Designing a minibinder for a Thioclava cytochrome c domain-containing protein

Target sequence: MRRLDTHSGTALTGLVTALVLCASAAYPGSSDQQALFTSKQASSGHDVYKKHCADCHGSDLMGDAGPALAGKKFADSLDYSGMTGKQLYDFIAKHMPKDDPGELTDKQYLQTFAYLLCKNGFKPGDSAIDQKAIDAMDLQPLPDSSQPSCD

Starting binder, 91 residues: QEYSGKPLMWVPYVINGEVRALLEIYALNDGSLLVKDVIDGTLKKIKVSPKDDDRIYTITVTTEKNEKAKVKIEYESEDDDGNPVFKLVKD

Co-folded model of the target and the binder:
Amino acid sequence: MRRLDTHSGTALTGLVTALVLCASAAYPGSSDQQALFTSKQASSGHDVYKKHCADCHGSDLMGDAGPALAGKKFADSLDYSGMTGKQLYDFIAKHMPKDDPGELTDKQYLQTFAYLLCKNGFKPGDSAIDQKAIDAMDLQPLPDSSQPSCD
Amino acid sequence: QEYSGKPLMWVPYVINGEVRALLEIYALNDGSLLVKDVIDGTLKKIKVSPKDDDRIYTITVTTEKNEKAKVKIEYESEDDDGNPVFKLVKD
Repeated sequence: MRRLDTHSGTALTGLVTALVLCASAAYPGSSDQQALFTSKQASSGHDVYKKHCADCHGSDLMGDAGPALAGKKFADSLDYSGMTGKQLYDFIAKHMPKDDPGELTDKQYLQTFAYLLCKNGFKPGDSAIDQKAIDAMDLQPLPDSSQPSCD
Repeated sequence: QEYSGKPLMWVPYVINGEVRALLEIYALNDGSLLVKDVIDGTLKKIKVSPKDDDRIYTITVTTEKNEKAKVKIEYESEDDDGNPVFKLVKD
């Protein structure tokens, strides 16, 4: 008169295993590893942005003759388009500044992108931004933490 | 006839994993919309369908490769200066 208790064993084991796997799959390691640029790159990017971008996009990145590059309007535009970091960077490097597309150096585009990321809440770190990091990044969702110093 | 004032909004267009266009949307004095592509020469045709009830516009974009996509924008409110504010309608 042995009864196999497969129900209790299966349910408990399955539930605990599923919770552990879900927690492991949900851990935020990839987004926390997005220290994609140095403080120096962001600071240099601010200088490039001031000289080449701010006249159209505003010194505050809130837009004027060109679109916002930070804030709700920018976030909504990214969400609508599903644009990746690679797509955004490649568009900027190819088509901006509008009056002279592609006029900046590769270094200046990377520095400007670092500044843009910083102004959108991405935190600087010890790794310099490069094309490989941009191609692999998770741009969305944008970080909730606002405004590290990007100078 | 040139458009006047600043654009109401910009809409990026991603087709097949690539940004194909950046649309600038202007309000004209007669209440209609003008849509321009910032990167000129990437689009074959831009059609703005007439508003049916003054709330929703459909902007149809045709690329040089005959790819078609649609953007819908919906009137939401006016800003403090009386300019119309639209929101993007996600498909």

The site on this Thioclava protein includes helical residues K73, S77, D79, Y80, S81, Q87 and F91, and loop residues D64, A65, G66, P67, M83, H95, M96 and K98. The starting binder meets it mainly with its first two strands and several loops. All structures and outcomes here are computed, and none is measured in an experiment.

Each step makes one or more substitutions in the binder and compares the result with the parent sequence, the best design up to that point.

1. Problem: Binder K6, in a loop, forms a salt bridge with target D64. On strand 2, V19 packs against target M83, Q87 and F91, and E24 pairs with target K98. What does K6Y/V19I/E24D do? Solution: By the model, the variant is less likely to bind, and the parent stays. It has no reliable pose, so its contacts are unknown. Removing one charge and shortening another side chain may disturb both salt bridges, but the three effects cannot be separated.

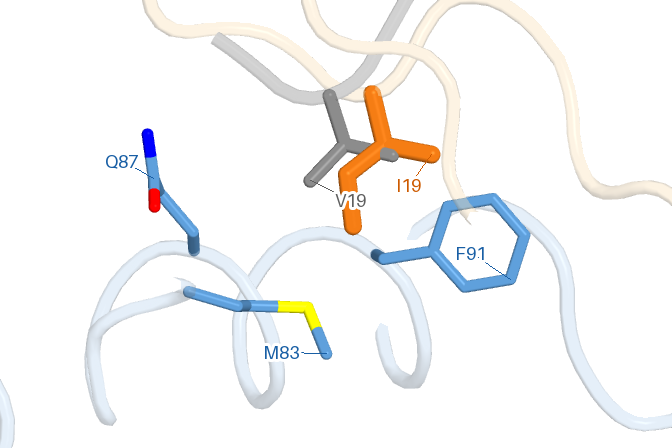
V19I beside target M83, Q87 and F91, with the old side chain gray, the new one orange and target residues blue. Only one of the repeated predictions is pictured each time, with dashes for its possible hydrogen bonds; some don't hold up in repeat predictions, and the text doesn't count them.

2. Problem: What happens with E24L alone, at the strand 2 glutamate that pairs with target K98? Solution: Binding becomes less likely in the model, which cannot place the binder with confidence. Leucine cannot offset the lysine's positive charge, a plausible cause. The substitution is dropped.

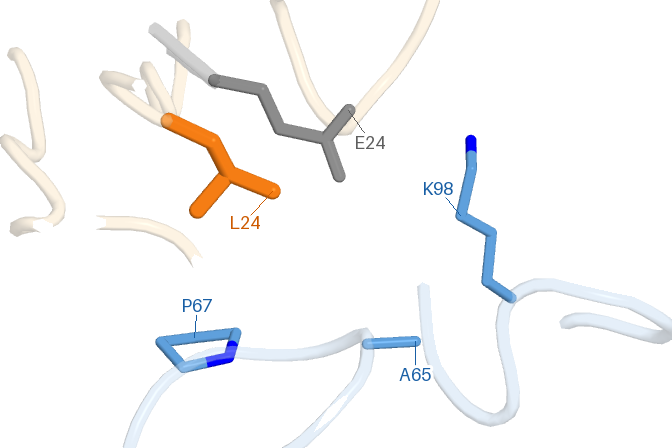
E24L with target A65, P67 and K98.

3. Problem: Binder D40 lies in a loop and has no steady contact with the target. How does D40S fare? Solution: The predicted chance of binding is about the same, so the parent is kept. S40 makes no steady contact either. Elsewhere, binder W10 gains a backbone hydrogen bond to target S77 while V19 loses touch with target Q87, changes that may offset each other.

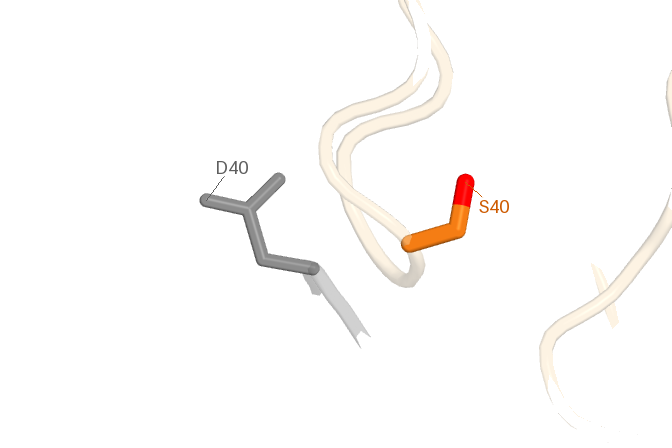
D40S, with no target residue close enough to draw.

4. Problem: Binder V71, on strand 6, packs against target Y80. What is the effect of V71Y? Solution: The model finds this variant much less likely to bind, and it is discarded. No dependable pose emerges. Binder V11, L88 and K90 also gather around Y80, so there may be no room for another aromatic ring.

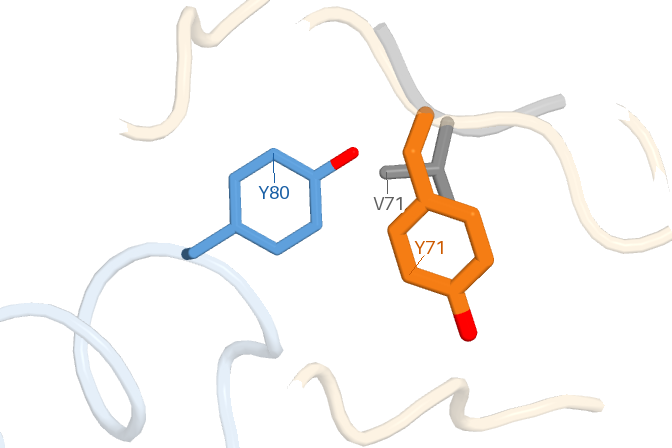
V71Y next to target Y80.

5. Problem: Binder G17, in a loop, makes a backbone hydrogen bond to target Q87. V19 rests on target M83, Q87 and F91, and E24 pairs with target K98. What follows from G17H/V19Y/E24D? Solution: This combination is less likely to bind, by the model, and the parent stands. Y19 keeps the valine's partners, but H17 and D24 have no steady contacts, and binder P12 leaves target M83. The lost polar links may matter, since the loop may need glycine's flexibility and aspartate has a shorter reach than glutamate. No single substitution can be blamed.

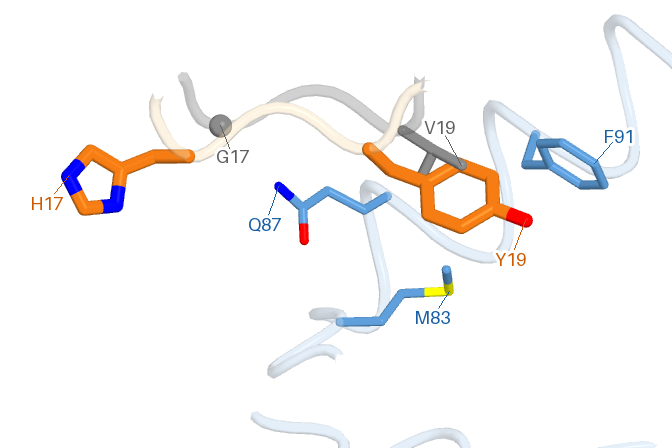
V19Y and G17H with target M83, Q87 and F91.

6. Problem: Binder V61 sits on strand 5, without steady target contact. What does V61I change? Solution: The model rates the variant more likely to bind, and it becomes the parent sequence. I61 also stays clear of the target, and the salt bridge from binder E24 to target K98 disappears, so the contacts do not explain the gain. An extra methylene group might improve packing within the binder.

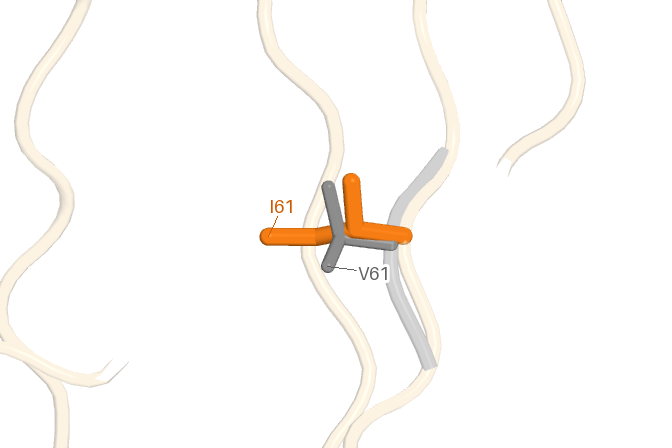
V61I, with no target residue near enough to show.

7. Problem: Binder V38, in a loop, packs against target K98. How does V38G compare? Solution: Predicted binding is more likely, so V38G joins V61I in the parent. G38 makes a backbone hydrogen bond to K98, and the E24 salt bridge to that lysine returns. Removing the side chain probably lets the lysine approach both polar partners, which suit its charged tip better than valine does.

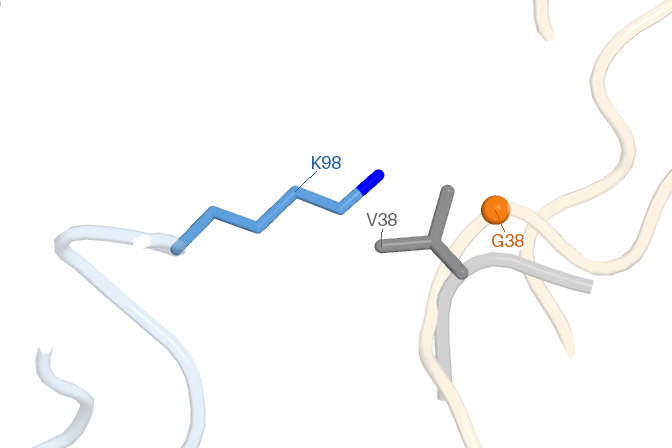
V38G beside target K98.

8. Problem: Binder N66, on strand 6, has no steady target contact. What comes of N66D? Solution: The variant is less likely to bind in the model and is set aside. D66 gains no partner, while two contacts present in the current parent vanish: binder P12 with target S77, and binder V14 with target S81. The new charge may shift strand 1 indirectly, though how is unclear.

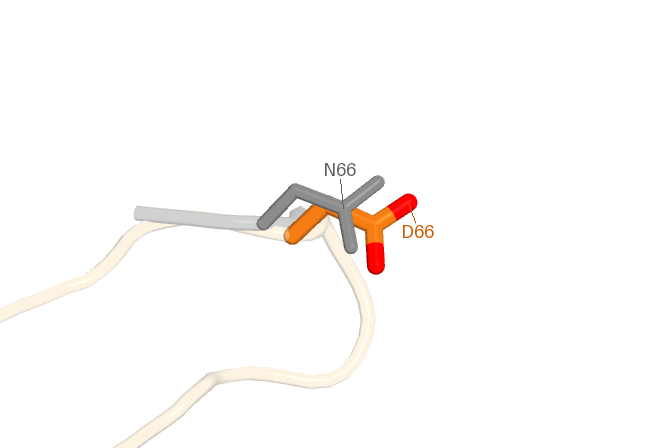
N66D, with no target residue within drawing range.

9. Problem: Binder W10, on strand 1, lies against target A65, G66 and P67. What does W10H do? Solution: By the model, binding is far less likely, and the parent is unchanged. H10 hydrogen-bonds to the backbone of A65 and still packs against G66 and P67. However, binder P12, V14 and V19 lose their contacts with target S77, S81 and Q87, respectively. In this parent, the smaller ring may seat the strands less well, outweighing the new bond.

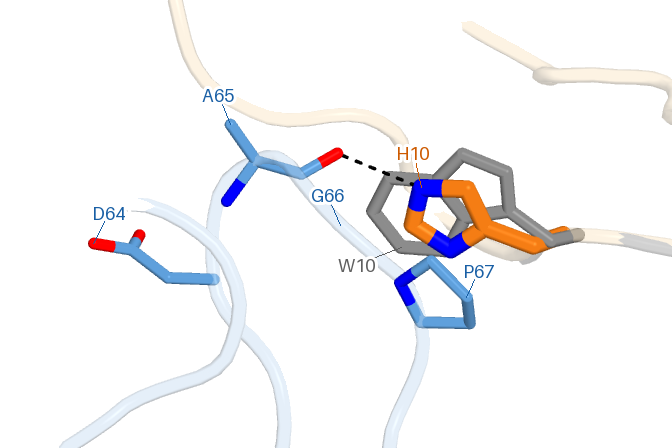
W10H with target D64, A65, G66 and P67.

10. Problem: Binder P12, on strand 1, touches target S77, S81 and M83. E24 pairs with target K98, and loop residue I39 packs against target F91 and H95. How does P12H/E24N/I39T fare? Solution: The modelled likelihood of binding falls sharply, and none of the three is kept. The pose is too uncertain to read. Making two nonpolar contacts more polar while removing a charge could weaken several parts of the interface together.

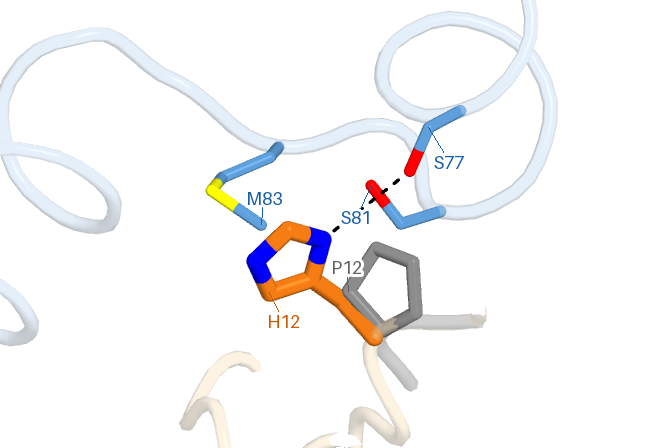
P12H with target S77, S81 and M83.

11. Problem: What about P12F alone, replacing the proline that touches target S77, S81 and M83? Solution: The model finds it about as likely to bind as the parent, which stays. F12 keeps M83 and trades the serines for target P67 and F91, while binder K90 stops packing against target D79. The ring suits these nonpolar partners, but the gains and losses seem to balance.

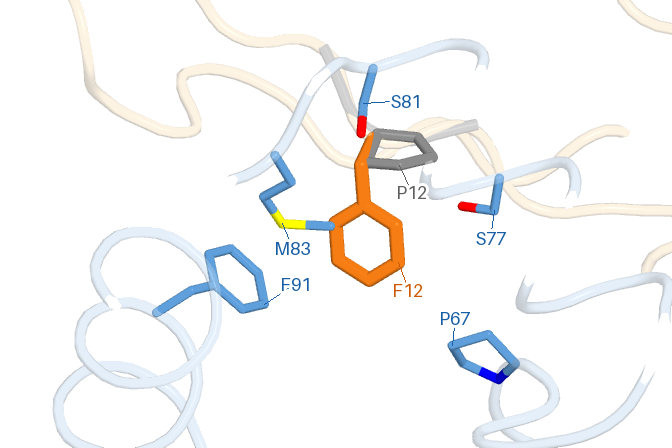
P12F with target P67, S77, S81, M83 and F91.

12. Problem: Binder Y13 on strand 1 and K70 on strand 6 only graze target Y80, while V14 on strand 1 packs against target S81 and M83. What results from Y13N/V14K/K70H? Solution: This variant is much less likely to bind, by the model, and is not carried forward. K14 hydrogen-bonds to target Q87 and the backbone of target S81 and G82. N13 has no steady contact, and H70 still just brushes Y80. Binder P12 and V19 lose target S77 and Q87, respectively, and G38 loses its bond to target K98. The new hydrogen bonds apparently cannot make up for these losses, though the cause is not isolated.

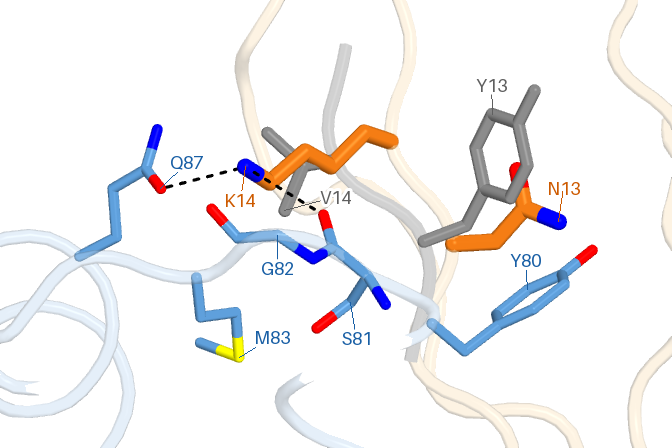
V14K and Y13N with target Y80, S81, G82, M83 and Q87.

13. Problem: Binder L8, on strand 1, makes no steady target contact. What is the effect of L8V? Solution: The model makes binding less likely, so leucine stays. V8 has no steady contact either, and the interface offers no explanation. Leucine may help support the binder's own fold.

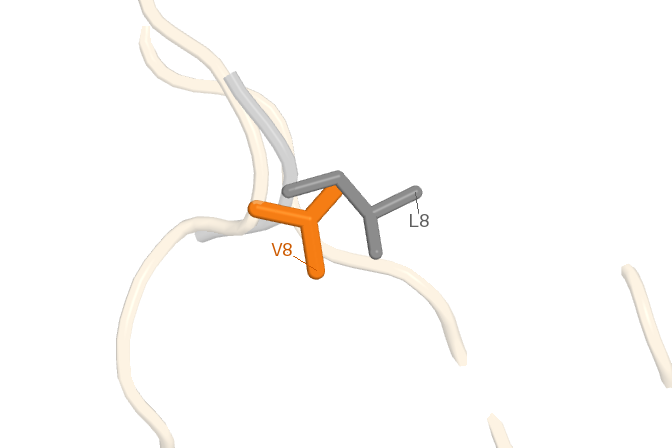
L8V, with no target residue close enough to appear.

14. Problem: Binder K45, on strand 4, lacks a steady target partner. What does the charge reversal K45E do? Solution: The computed likelihood of binding is essentially unchanged, and the parent is retained. E45 also finds no partner, which suggests that charge here matters little to this site.

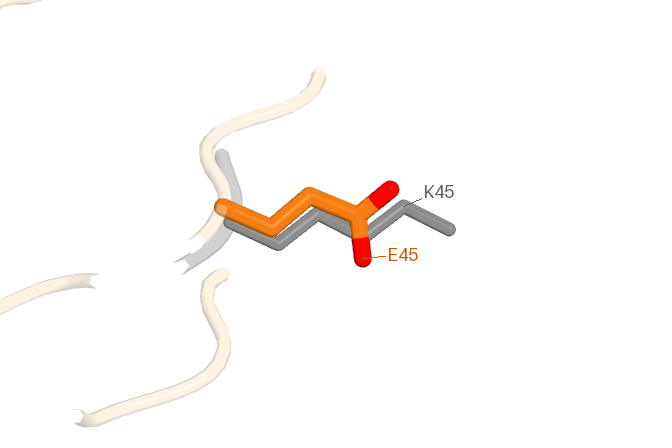
K45E, with no target residue near enough to draw.

15. Problem: Binder I39 packs against target F91 and H95. L88, on strand 7, touches target Y80, and loop residue K90 lies against target D79 and Y80, forming a salt bridge with the aspartate. How does I39F/L88H/K90E compare? Solution: Binding is far less likely according to the model, which settles on no trustworthy pose. The parent stays. E90 would be expected to repel D79, but crowding at position 39 or added polarity at 88 could also contribute.

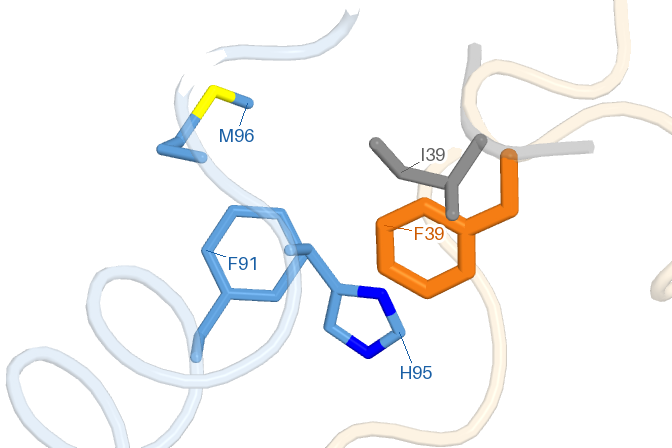
I39F with target F91, H95 and M96.

16. Problem: Binder K6 pairs with target D64, I39 rests on target F91 and H95, and L88 meets target Y80. What happens with K6L/I39K/L88V? Solution: The model judges the variant much less likely to bind, and it is dropped. Its position on the target is uncertain. The set removes a salt-bridging charge, puts a charge by an aromatic patch and shortens the side chain facing Y80, any of which might be costly.

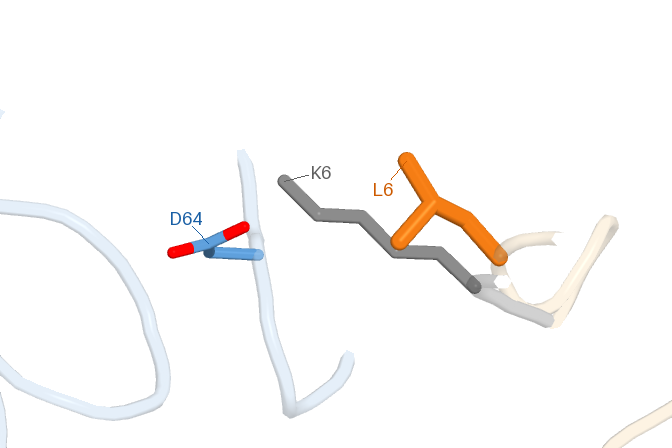
K6L near target D64, with the variant laid onto the earlier design's pose.

17. Problem: Binder W10 covers target A65, G66 and P67, and P12 touches target S77, S81 and M83. Y75, on strand 6, has no steady target contact. What does W10H/P12F/Y75F give? Solution: This variant is more likely to bind, by the model, and all three substitutions enter the parent sequence. H10 bonds to the A65 backbone and packs against G66 and P67, F12 meets target P67, M83 and F91, and F75 makes no steady contact. Binder P7 now reaches target A65, and binder L22 reaches P67. In the same parent, W10H alone is strongly unfavorable and P12F alone is neutral, so context matters. The larger ring at 12 may complement the smaller one at 10, but Y75F is never tested alone and may contribute.

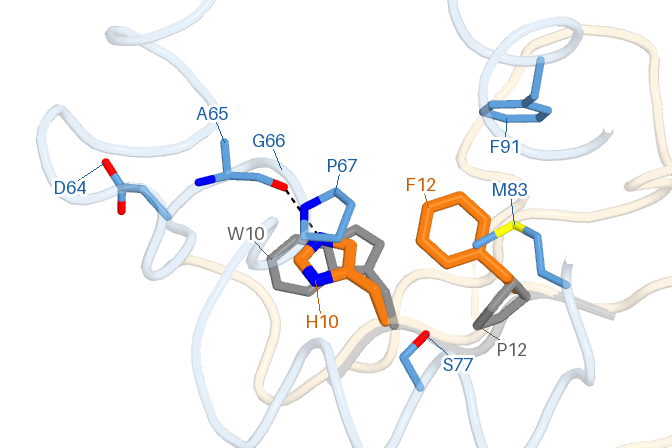
P12F and W10H with target D64, A65, G66, P67, S77, M83 and F91.

18. Problem: Binder K6 packs against target D64 and forms a salt bridge with it. How does K6T fare? Solution: The predicted chance of binding drops steeply, so lysine stays. T6 still touches D64 and hydrogen-bonds to it, but the salt bridge is gone. Positive charge seems important here, which also fits the losses in steps 1 and 16, where K6 is replaced alongside other residues.

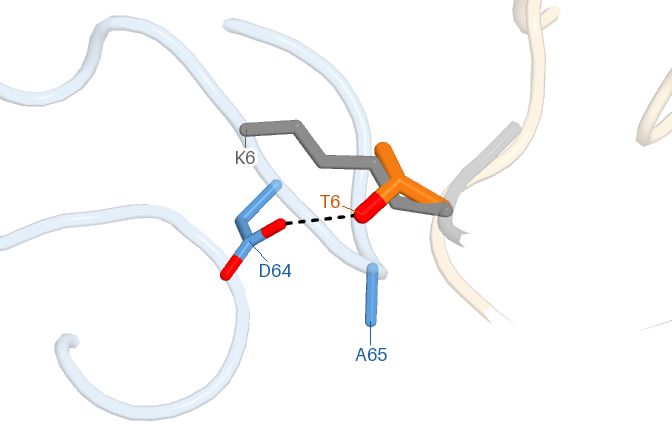
K6T with target D64 and A65.

The best design comes from step 17 and carries W10H/P12F/V38G/V61I/Y75F. By the model, it is far more likely to bind than the starting binder, and its interface is predicted with confidence.

Final sequence: QEYSGKPLMHVFYVINGEVRALLEIYALNDGSLLVKDGIDGTLKKIKVSPKDDDRIYTITITTEKNEKAKVKIEFESEDDDGNPVFKLVKD

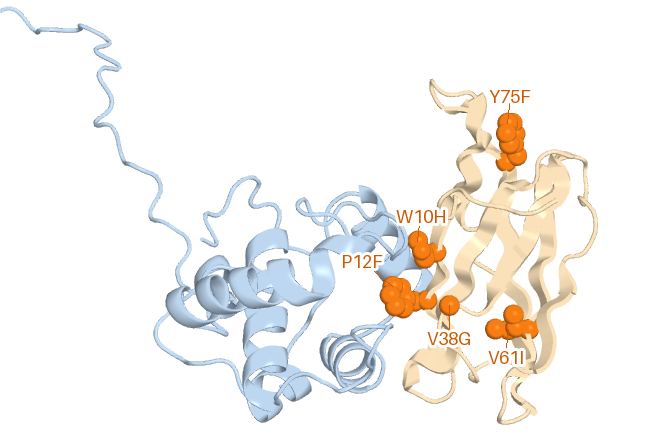
The whole final complex, with the target pale blue, the binder pale orange and side chains that differ from the start as orange spheres.

The predictions favor a nonpolar center with matching charges around it. Binder F12, V14, V19, L22 and I39 share the surface formed by target P67, M83, F91 and H95, while V11, Y13 and L88 pack against target Y80. Around them, the design has lysine at binder position 6 for target D64 and at 90 for target D79, and glutamate at 24 for target K98. Glycines at 17 and 38 offer backbone hydrogen bonds to target Q87 and K98. Histidine at 10 bonds to the target A65 backbone, but is favored only in the company of F12 and F75. Away from the interface, the model prefers isoleucine at 61, leucine at 8 and asparagine at 66.

The predictions argue against removing the charge at binder position 6 or 24, or placing a bulky ring at 71. Polar replacements at 39 and the charge reversal at 90 also look risky, although they appear only in combinations. A new hydrogen bond is not enough to make a variant favorable when the surrounding packing or a salt bridge is lost with it.